The binder covers a patch of short helices and neighboring loops on a putative beta-lactamase-inhibitor-like, PepSY-like domain-containing protein from Alistipes. It is an antibody Fv with a heavy chain (HC) and a light chain (LC), each numbered sequentially. Residues without a chain label are the target's. All structures here are computed, so read every binding effect as a prediction.

Target: MKRFWIALLGAGLFATAAFAGGDEVPVRMHELPDAAKTLVKKYFHDIEVVSATMEKGVAPSYEVKLADGTKIDFDARGEWTDVERPGGVVPDGLIPQPILKFVAANYPGRHVRGVERDGRNHEITLDNGLELKFNRRFRLVETDH

Starting design: VH: QVQLQHSGGGLEQPGGSLRISCAASGFTFDEVAFSWVRQAPGKGLQWVSTIAANGGNTHYADSVRGRFTVSRDTSKNMVYLQMNSLRVEDTALYYCVKMDVLDHFWGQGTLVTVSS VL: DIQMTQSPATLSVSPGETVTLSCRASQSVGSGLAWYRHKAGQAPMILVSGASTLASGAPARFSGSGYGTEFTLTITSLQSEDFAVYYCLQYFNFPFTFGQGTKVEVK

Folding the sequences together gives this model.
Amino acid sequence: MKRFWIALLGAGLFATAAFAGGDEVPVRMHELPDAAKTLVKKYFHDIEVVSATMEKGVAPSYEVKLADGTKIDFDARGEWTDVERPGGVVPDGLIPQPILKFVAANYPGRHVRGVERDGRNHEITLDNGLELKFNRRFRLVETDH
Amino acid sequence: QVQLQHSGGGLEQPGGSLRISCAASGFTFDEVAFSWVRQAPGKGLQWVSTIAANGGNTHYADSVRGRFTVSRDTSKNMVYLQMNSLRVEDTALYYCVKMDVLDHFWGQGTLVTVSS
Amino acid sequence: DIQMTQSPATLSVSPGETVTLSCRASQSVGSGLAWYRHKAGQAPMILVSGASTLASGAPARFSGSGYGTEFTLTITSLQSEDFAVYYCLQYFNFPFTFGQGTKVEVK
Repeated sequence: MKRFWIALLGAGLFATAAFAGGDEVPVRMHELPDAAKTLVKKYFHDIEVVSATMEKGVAPSYEVKLADGTKIDFDARGEWTDVERPGGVVPDGLIPQPILKFVAANYPGRHVRGVERDGRNHEITLDNGLELKFNRRFRLVETDH
Repeated sequence: QVQLQHSGGGLEQPGGSLRISCAASGFTFDEVAFSWVRQAPGKGLQWVSTIAANGGNTHYADSVRGRFTVSRDTSKNMVYLQMNSLRVEDTALYYCVKMDVLDHFWGQGTLVTVSS
Repeated sequence: DIQMTQSPATLSVSPGETVTLSCRASQSVGSGLAWYRHKAGQAPMILVSGASTLASGAPARFSGSGYGTEFTLTITSLQSEDFAVYYCLQYFNFPFTFGQGTKVEVK
């Protein structure tokens, strides 16, 4: 469910759309953890940031959305947990080398449009929608559509 | 040392068949994709075919689709290109290419000549 | 199909010079671009992969740059073995396609 908020136009203040879920608040880029700011600057400096939000909880989490549709989720320390680029390619520097090698060898001509990590495991989404799940030793353990 | 040894080239007539081969050594064969690339006399490089490491994903240039078949044999560390219904325009130096993420290694090539 | 256009077609230079070669894609290929040096009578040699990563056996005088549709290869302090034909390859989408080549020749 979308909600309408009053927003300041043209002043550089963010417009807020409160979503169902209730615990998300907009934040400015300088309010993100240092690691998150560094990642966005390193890999995405040429793409305008559209929004940044914080989800409240025992430990906060963060989400950054870019003008090209890229979405990046971060944990409380600012370490990324999910990168999705529905119209693009996830930068190679965000993907472990063994996984890049596996994809290049077994799916030549396919590209990583999403990567999610939960501690020691990785899930890769290719541009054809194929999902590849890797364990902590970078061995493929599951393939889904 | 990475090595790609070509064999099987030669002279054929239009409509004929030929199988060219690439023997690989110096790396783990079943972890690498391979491509065939050709160069016709006086022309630039043209991609022909790619076979994935697992062997289940094959891709072909439109000019050879339905006539050429790429395959691999892990027990022999061999990559093959079966060329059927050969045409004069298939005349070229054919290269086998090891397609690693950061490095592409090329064999010396084998010449296929198609003429009547 | 993605067309790759290289420029210039021919470059006449002296040893020791620094040169820049260009490769343009008809649509975005991201970073899925490689550069090769092809000397007559030899197999092509990879110089750069992923648009900007120097290949493990390539001399340090080579560097690549670019993303999307515009790419360059820079050769600093040209050596005698660098007088050759240079190709770019996009390996982003099938069919993989090469540029038509740039010939670098001695002045």

At the start, HC A33, A52, A53 and N57 gather around A105, N106 and P108. HC V101 rests on K101 and A104, and HC D100 forms a salt bridge with K101. LC F92 lies against V89 and H111, and LC F94 against P108 and G109.

## Mutant 1: LC F94H

So here's the deal with LC F94H: it is predicted to bind far worse. The phenylalanine in CDR-L3 covers P108 and G109, while the histidine version has no reliable pose. Proline and glycine offer no side-chain hydrogen-bond partners, which may make a polar ring costly here.

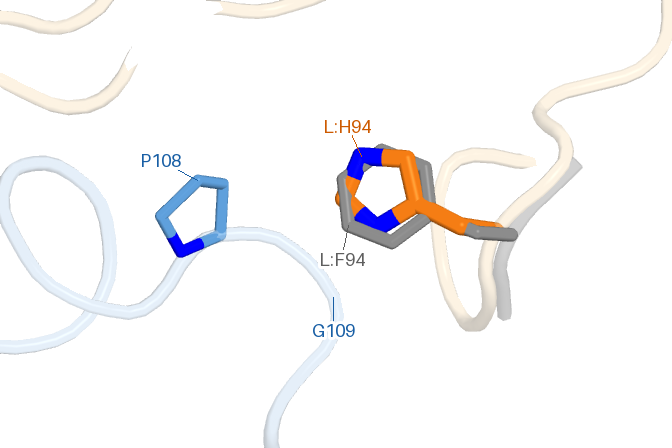
LC F94H, overlaid on the earlier pose beside P108 and G109, with the old side chain gray, the new one orange and target residues blue. Only one of the repeated predictions is pictured each time, with dashes for its possible hydrogen bonds; the discussion ignores those that don't recur across predictions.

## Mutant 2: LC F92S

Should LC F92S be made, predicted recognition deteriorates sharply. LC F92 packs against V89 and H111, and its backbone hydrogen-bonds to H111. With serine, the binder's placement is uncertain. Serine keeps the backbone, so the missing ring is the likelier cause.

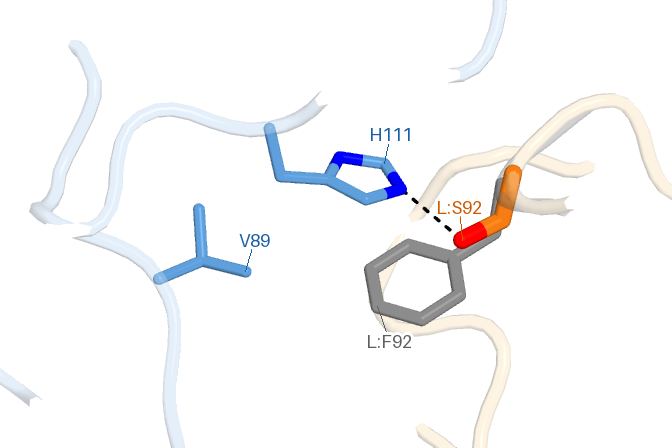
LC F92S next to V89 and H111.

## Mutant 3: LC G30A and LC N93Q

With LC G30A and N93Q, the binder likely ranks above the starting design. In CDR-L1, alanine brushes V89 where glycine had no steady contact. LC N93 grazed G109 and H111, and glutamine grazes only H111. The HC D100 salt bridge disappears.

These contacts don't clearly explain the gain, and neither edit can be credited alone. Both enter the working design.

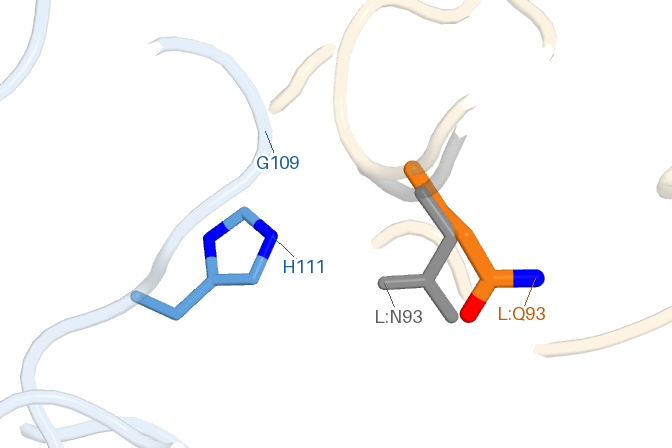
LC N93Q next to G109 and H111.

## Mutant 4: LC A30F

Were the binder to take on LC A30F, we would expect about the same binding. The ring lies against G88 and V89, where alanine only skimmed V89. There seems to be room but little reward for bulk, so alanine stays.

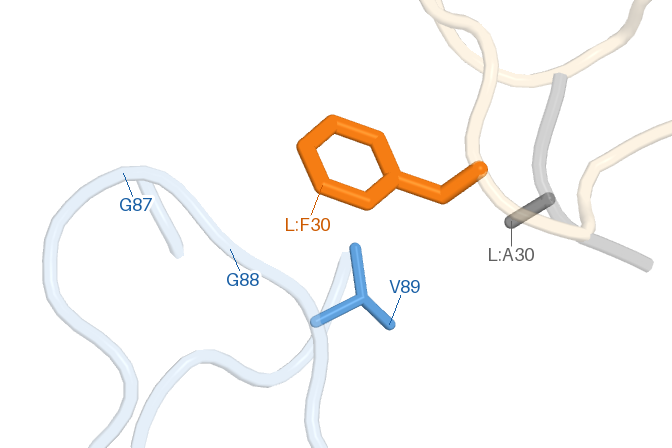
LC A30F next to G87, G88 and V89.

## Mutant 5: HC A33L and LC F92D

Due to HC A33L and LC F92D, the modeled interaction is badly undermined. HC A33, in CDR-H1, sat against A105, and LC F92 against V89 and H111. The mutant has no dependable pose. Leucine might crowd the helix, and aspartate replaces a greasy ring with a charge, so either could be responsible.

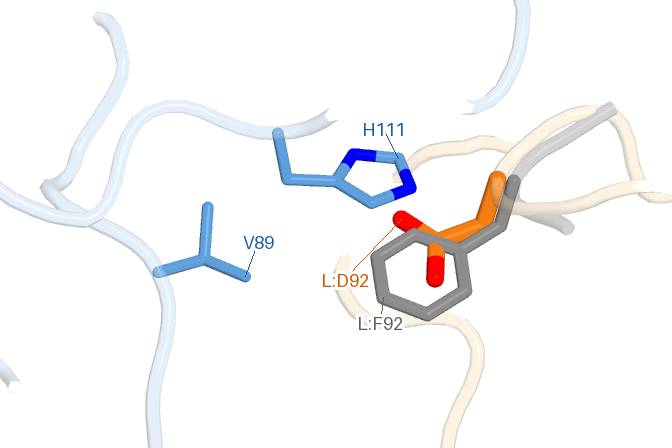
LC F92D, overlaid on the earlier pose beside V89 and H111.

## Mutant 6: HC A52G

So here's the deal with HC A52G: predicted binding is far worse. This CDR-H2 alanine nestles against N106 and P108, and without its methyl the complex cannot be placed confidently. Glycine may leave a gap, or loosen the loop whose next residue, HC A53, makes a backbone hydrogen bond with A105.

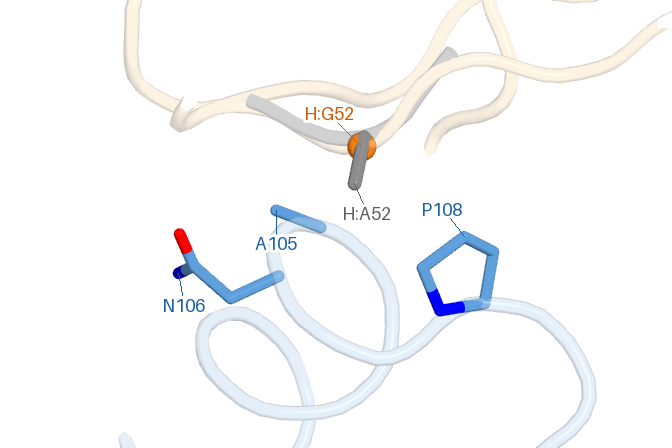
HC A52G next to A105, N106 and P108.

## Mutant 7: LC F92S

Should LC F92S be made in the current working design, predicted recognition again falls steeply. The ring that covered V89 and H111 is gone, and no trustworthy pose emerges. LC A30 and Q93 apparently cannot compensate.

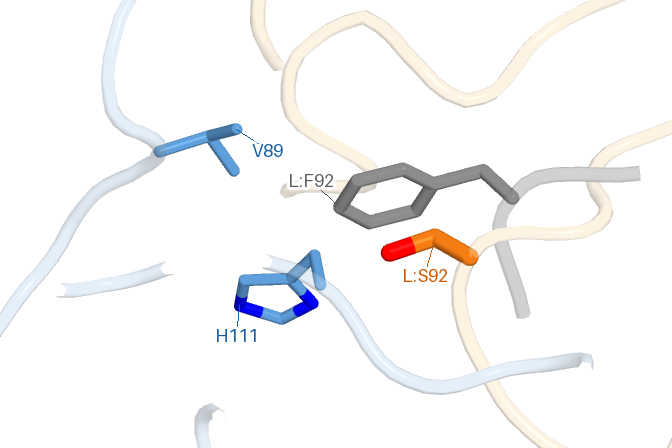
LC F92S with V89 and H111.

## Mutant 8: LC F94L

With LC F94L, the binder likely ranks above the working design. Leucine keeps the G109 contact and gives up P108, which LC F96 now packs against. HC A52 loses its P108 contact, and LC F92 its hydrogen bond to H111.

A smaller side chain that is still nonpolar may let CDR-L3 settle more comfortably on this loop. The edit is carried forward.

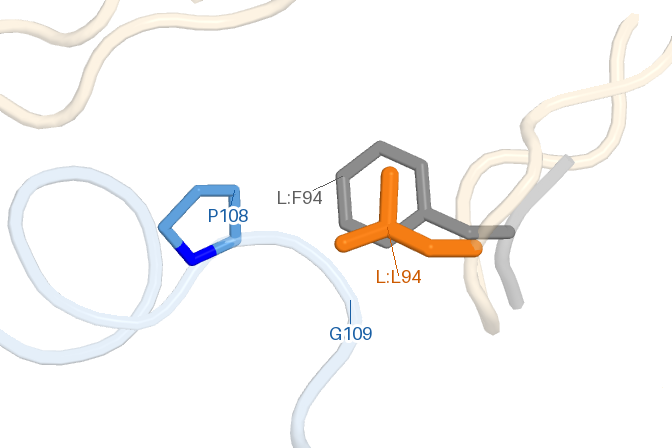
LC F94L next to P108 and G109.

## Mutant 9: LC A30G and LC S31G

Were the binder to take on LC A30G and S31G, the predicted result would be weaker binding. LC A30 by now packs against V89, and LC S31 lightly touches D92. Neither glycine holds a steady contact, though HC A52 regains P108. Lost packing or a floppier CDR-L1 could explain it, and the working design stands.

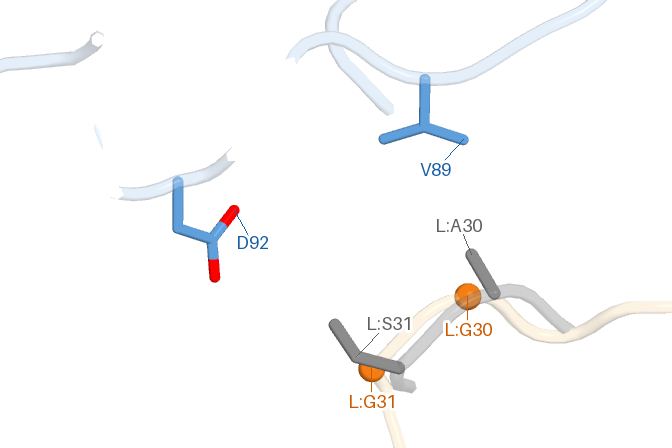
LC A30G and S31G next to V89 and D92.

## Mutant 10: HC V101Y

Due to HC V101Y, the predicted interaction is reinforced. In the working design, this CDR-H3 valine packs only against A104. Tyrosine reaches across D92, Q97, L100, K101 and A104 and hydrogen-bonds to D92, while HC A52 recovers its P108 contact.

The ring probably suits the leucine and the lysine's aliphatic stem, with the hydroxyl serving the acidic residue. This becomes the working design.

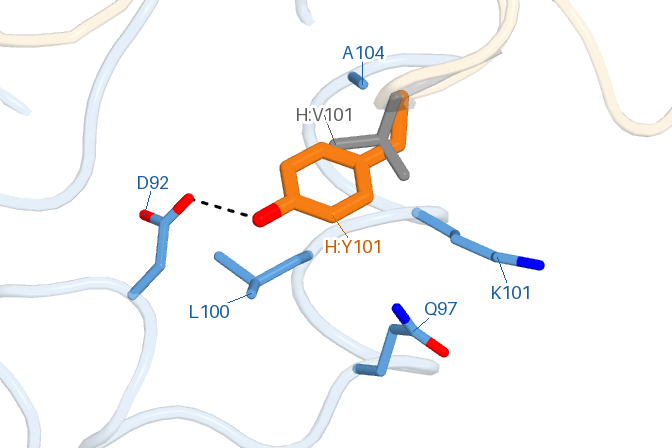
HC V101Y among D92, Q97, L100, K101 and A104.

## Mutant 11: HC N57Y

So here's the deal with HC N57Y: it is predicted to bind about the same. CDR-H2 trades a hydrogen bond to the N106 backbone for packing on P108, and the HC D100 salt bridge with K101 returns. The gains and the loss may cancel. Asparagine stays.

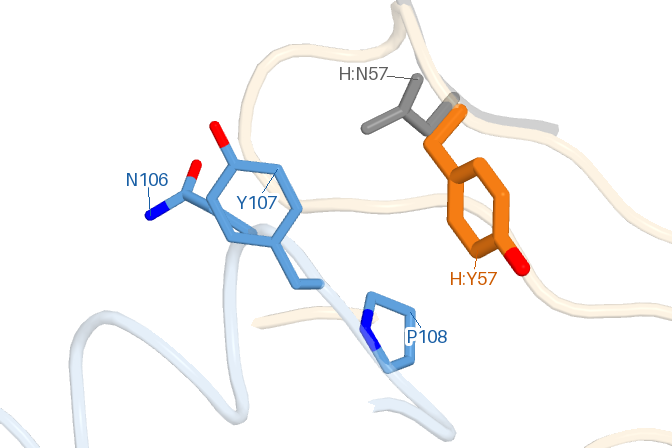
HC N57Y next to N106, Y107 and P108.

## Mutant 12: HC A33M

Should HC A33M be made, recognition is expected to deteriorate. Methionine keeps alanine's A105 contact and extends to P108, which LC L94 now also meets. The added contact doesn't help, perhaps because alanine already fills the space and a longer chain pushes the surfaces apart.

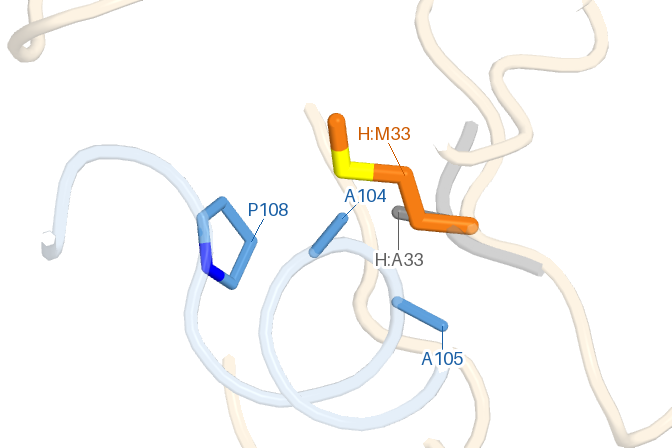
HC A33M next to A104, A105 and P108.

## Mutant 13: HC A33Y

With HC A33Y, the binder likely ranks far below the working design. The ring spreads beyond A105 to A104 and P108, while HC Y101 loses Q97. This fits the crowding idea, since a rigid ring has fewer ways to move aside than methionine. Alanine stays.

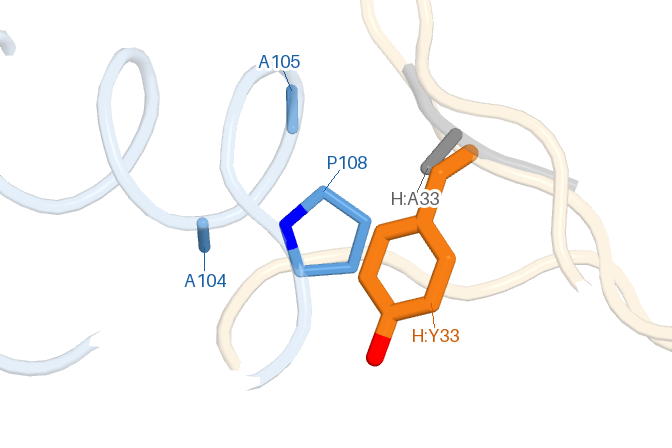
HC A33Y next to A104, A105 and P108.

## Mutant 14: LC A30L and LC L94H

Were the binder to take on LC A30L and L94H, we would expect a large loss of binding. LC L30 packs against V89 as alanine did, while LC H94 contacts P108 instead of G109. LC F92 regains its H111 hydrogen bond but leaves V89, and HC N54 loses a backbone hydrogen bond to N106.

Histidine is the stronger suspect, given mutant 1 and the earlier tolerance of phenylalanine at LC 30, but this pair cannot settle it.

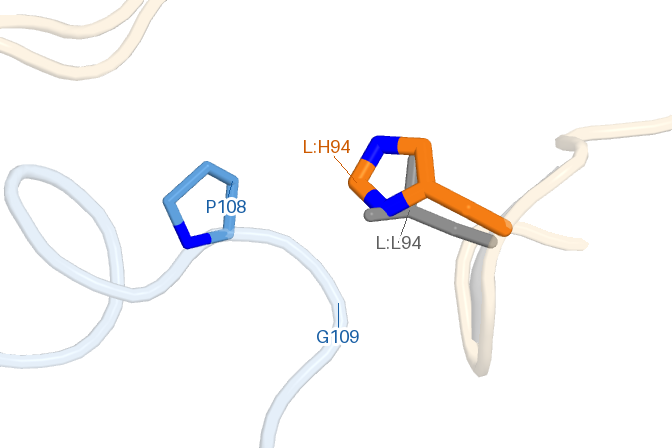
LC L94H next to P108 and G109.

## Mutant 15: HC V32L and LC L94Y

Due to HC V32L and LC L94Y, the modeled interaction is severely undermined. HC V32 only grazed A105, and LC L94 rested on G109. The mutant's pose is too uncertain to read. Tyrosine may be too large or polar for this loop, but the CDR-H1 edit could also contribute.

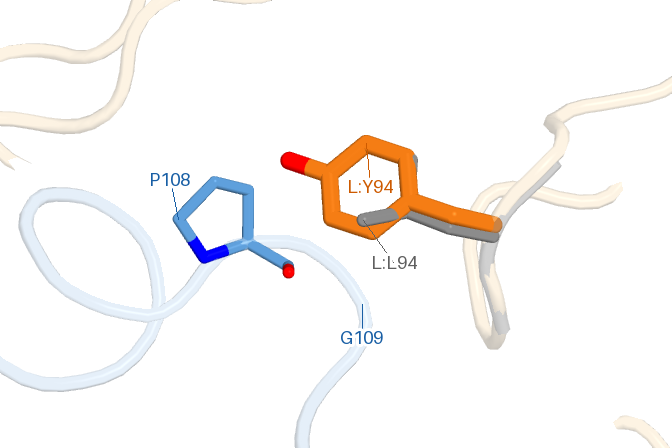
LC L94Y, overlaid on the earlier pose beside P108 and G109.

## Mutant 16: HC Y101N and LC F96L

So here's the deal with HC Y101N and LC F96L: predicted binding is far worse. Asparagine hydrogen-bonds to Q97 and still meets L100 and K101, but lets go of D92 and A104. LC F96 covered P108 and G109, whereas leucine makes no lasting contact. LC L94 picks up P108, and HC N54 loses its bond to N106. Losing two aromatic surfaces probably outweighs the new contacts, though their shares are unknown.

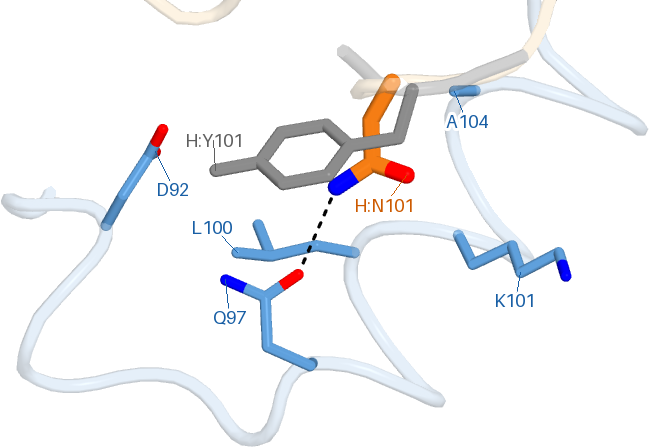
HC Y101N among D92, Q97, L100, K101 and A104.

## Mutant 17: HC H59F

Should HC H59F be made, predicted recognition continues essentially unaltered. Phenylalanine packs against P108, which the CDR-H2 histidine only skimmed. That proline is already well surrounded, so another ring may add little. The edit is not kept.

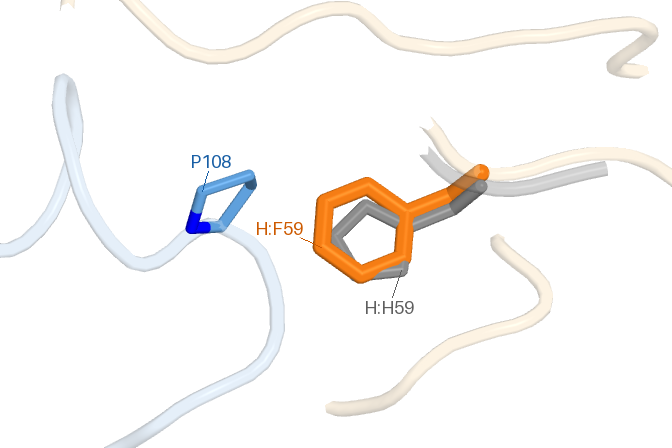
HC H59F next to P108.

## What this target wants

The best design is mutant 10, carrying LC G30A, N93Q and F94L plus HC V101Y. It is predicted to bind far better than the start, with a confidently modeled interface.

Final design: VH: QVQLQHSGGGLEQPGGSLRISCAASGFTFDEVAFSWVRQAPGKGLQWVSTIAANGGNTHYADSVRGRFTVSRDTSKNMVYLQMNSLRVEDTALYYCVKMDYLDHFWGQGTLVTVSS VL: DIQMTQSPATLSVSPGETVTLSCRASQSVASGLAWYRHKAGQAPMILVSGASTLASGAPARFSGSGYGTEFTLTITSLQSEDFAVYYCLQYFQLPFTFGQGTKVEVK

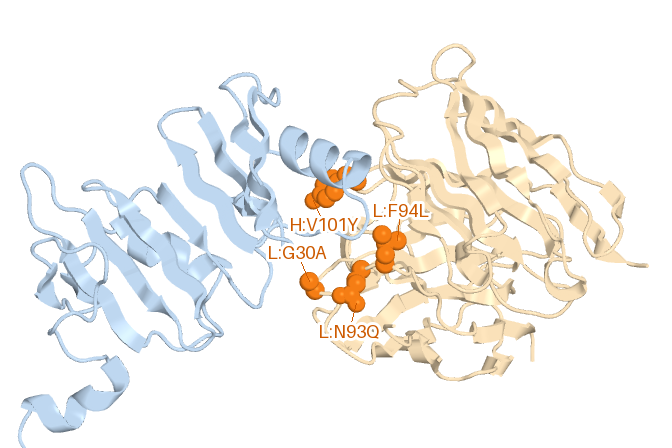
The final complex, with the target pale blue, the binder pale orange and side chains that differ from the start as orange spheres.

The predictions favor tyrosine at HC 101, spanning the helical surface and hydrogen-bonding to D92, and phenylalanine at LC 92, covering V89 and H111. At the P108–G109 loop they favor nonpolar leucine at LC 94, with LC F96 beside it, though that ring was only changed in a pair. Alanine is preferred at HC 33 and HC 52, where the fit around A105 and P108 looks tight and neighboring CDR-H2 residues hydrogen-bond to A105 and N106. At LC 30, a methyl against V89 appears sufficient.

They disfavor bulk at HC 33, glycine at HC 52, small polar residues at LC 92, and histidine, possibly also tyrosine, at LC 94. The HC D100 salt bridge looks dispensable, and extra rings at LC 30, HC 57 or HC 59 add contact without improving predicted binding.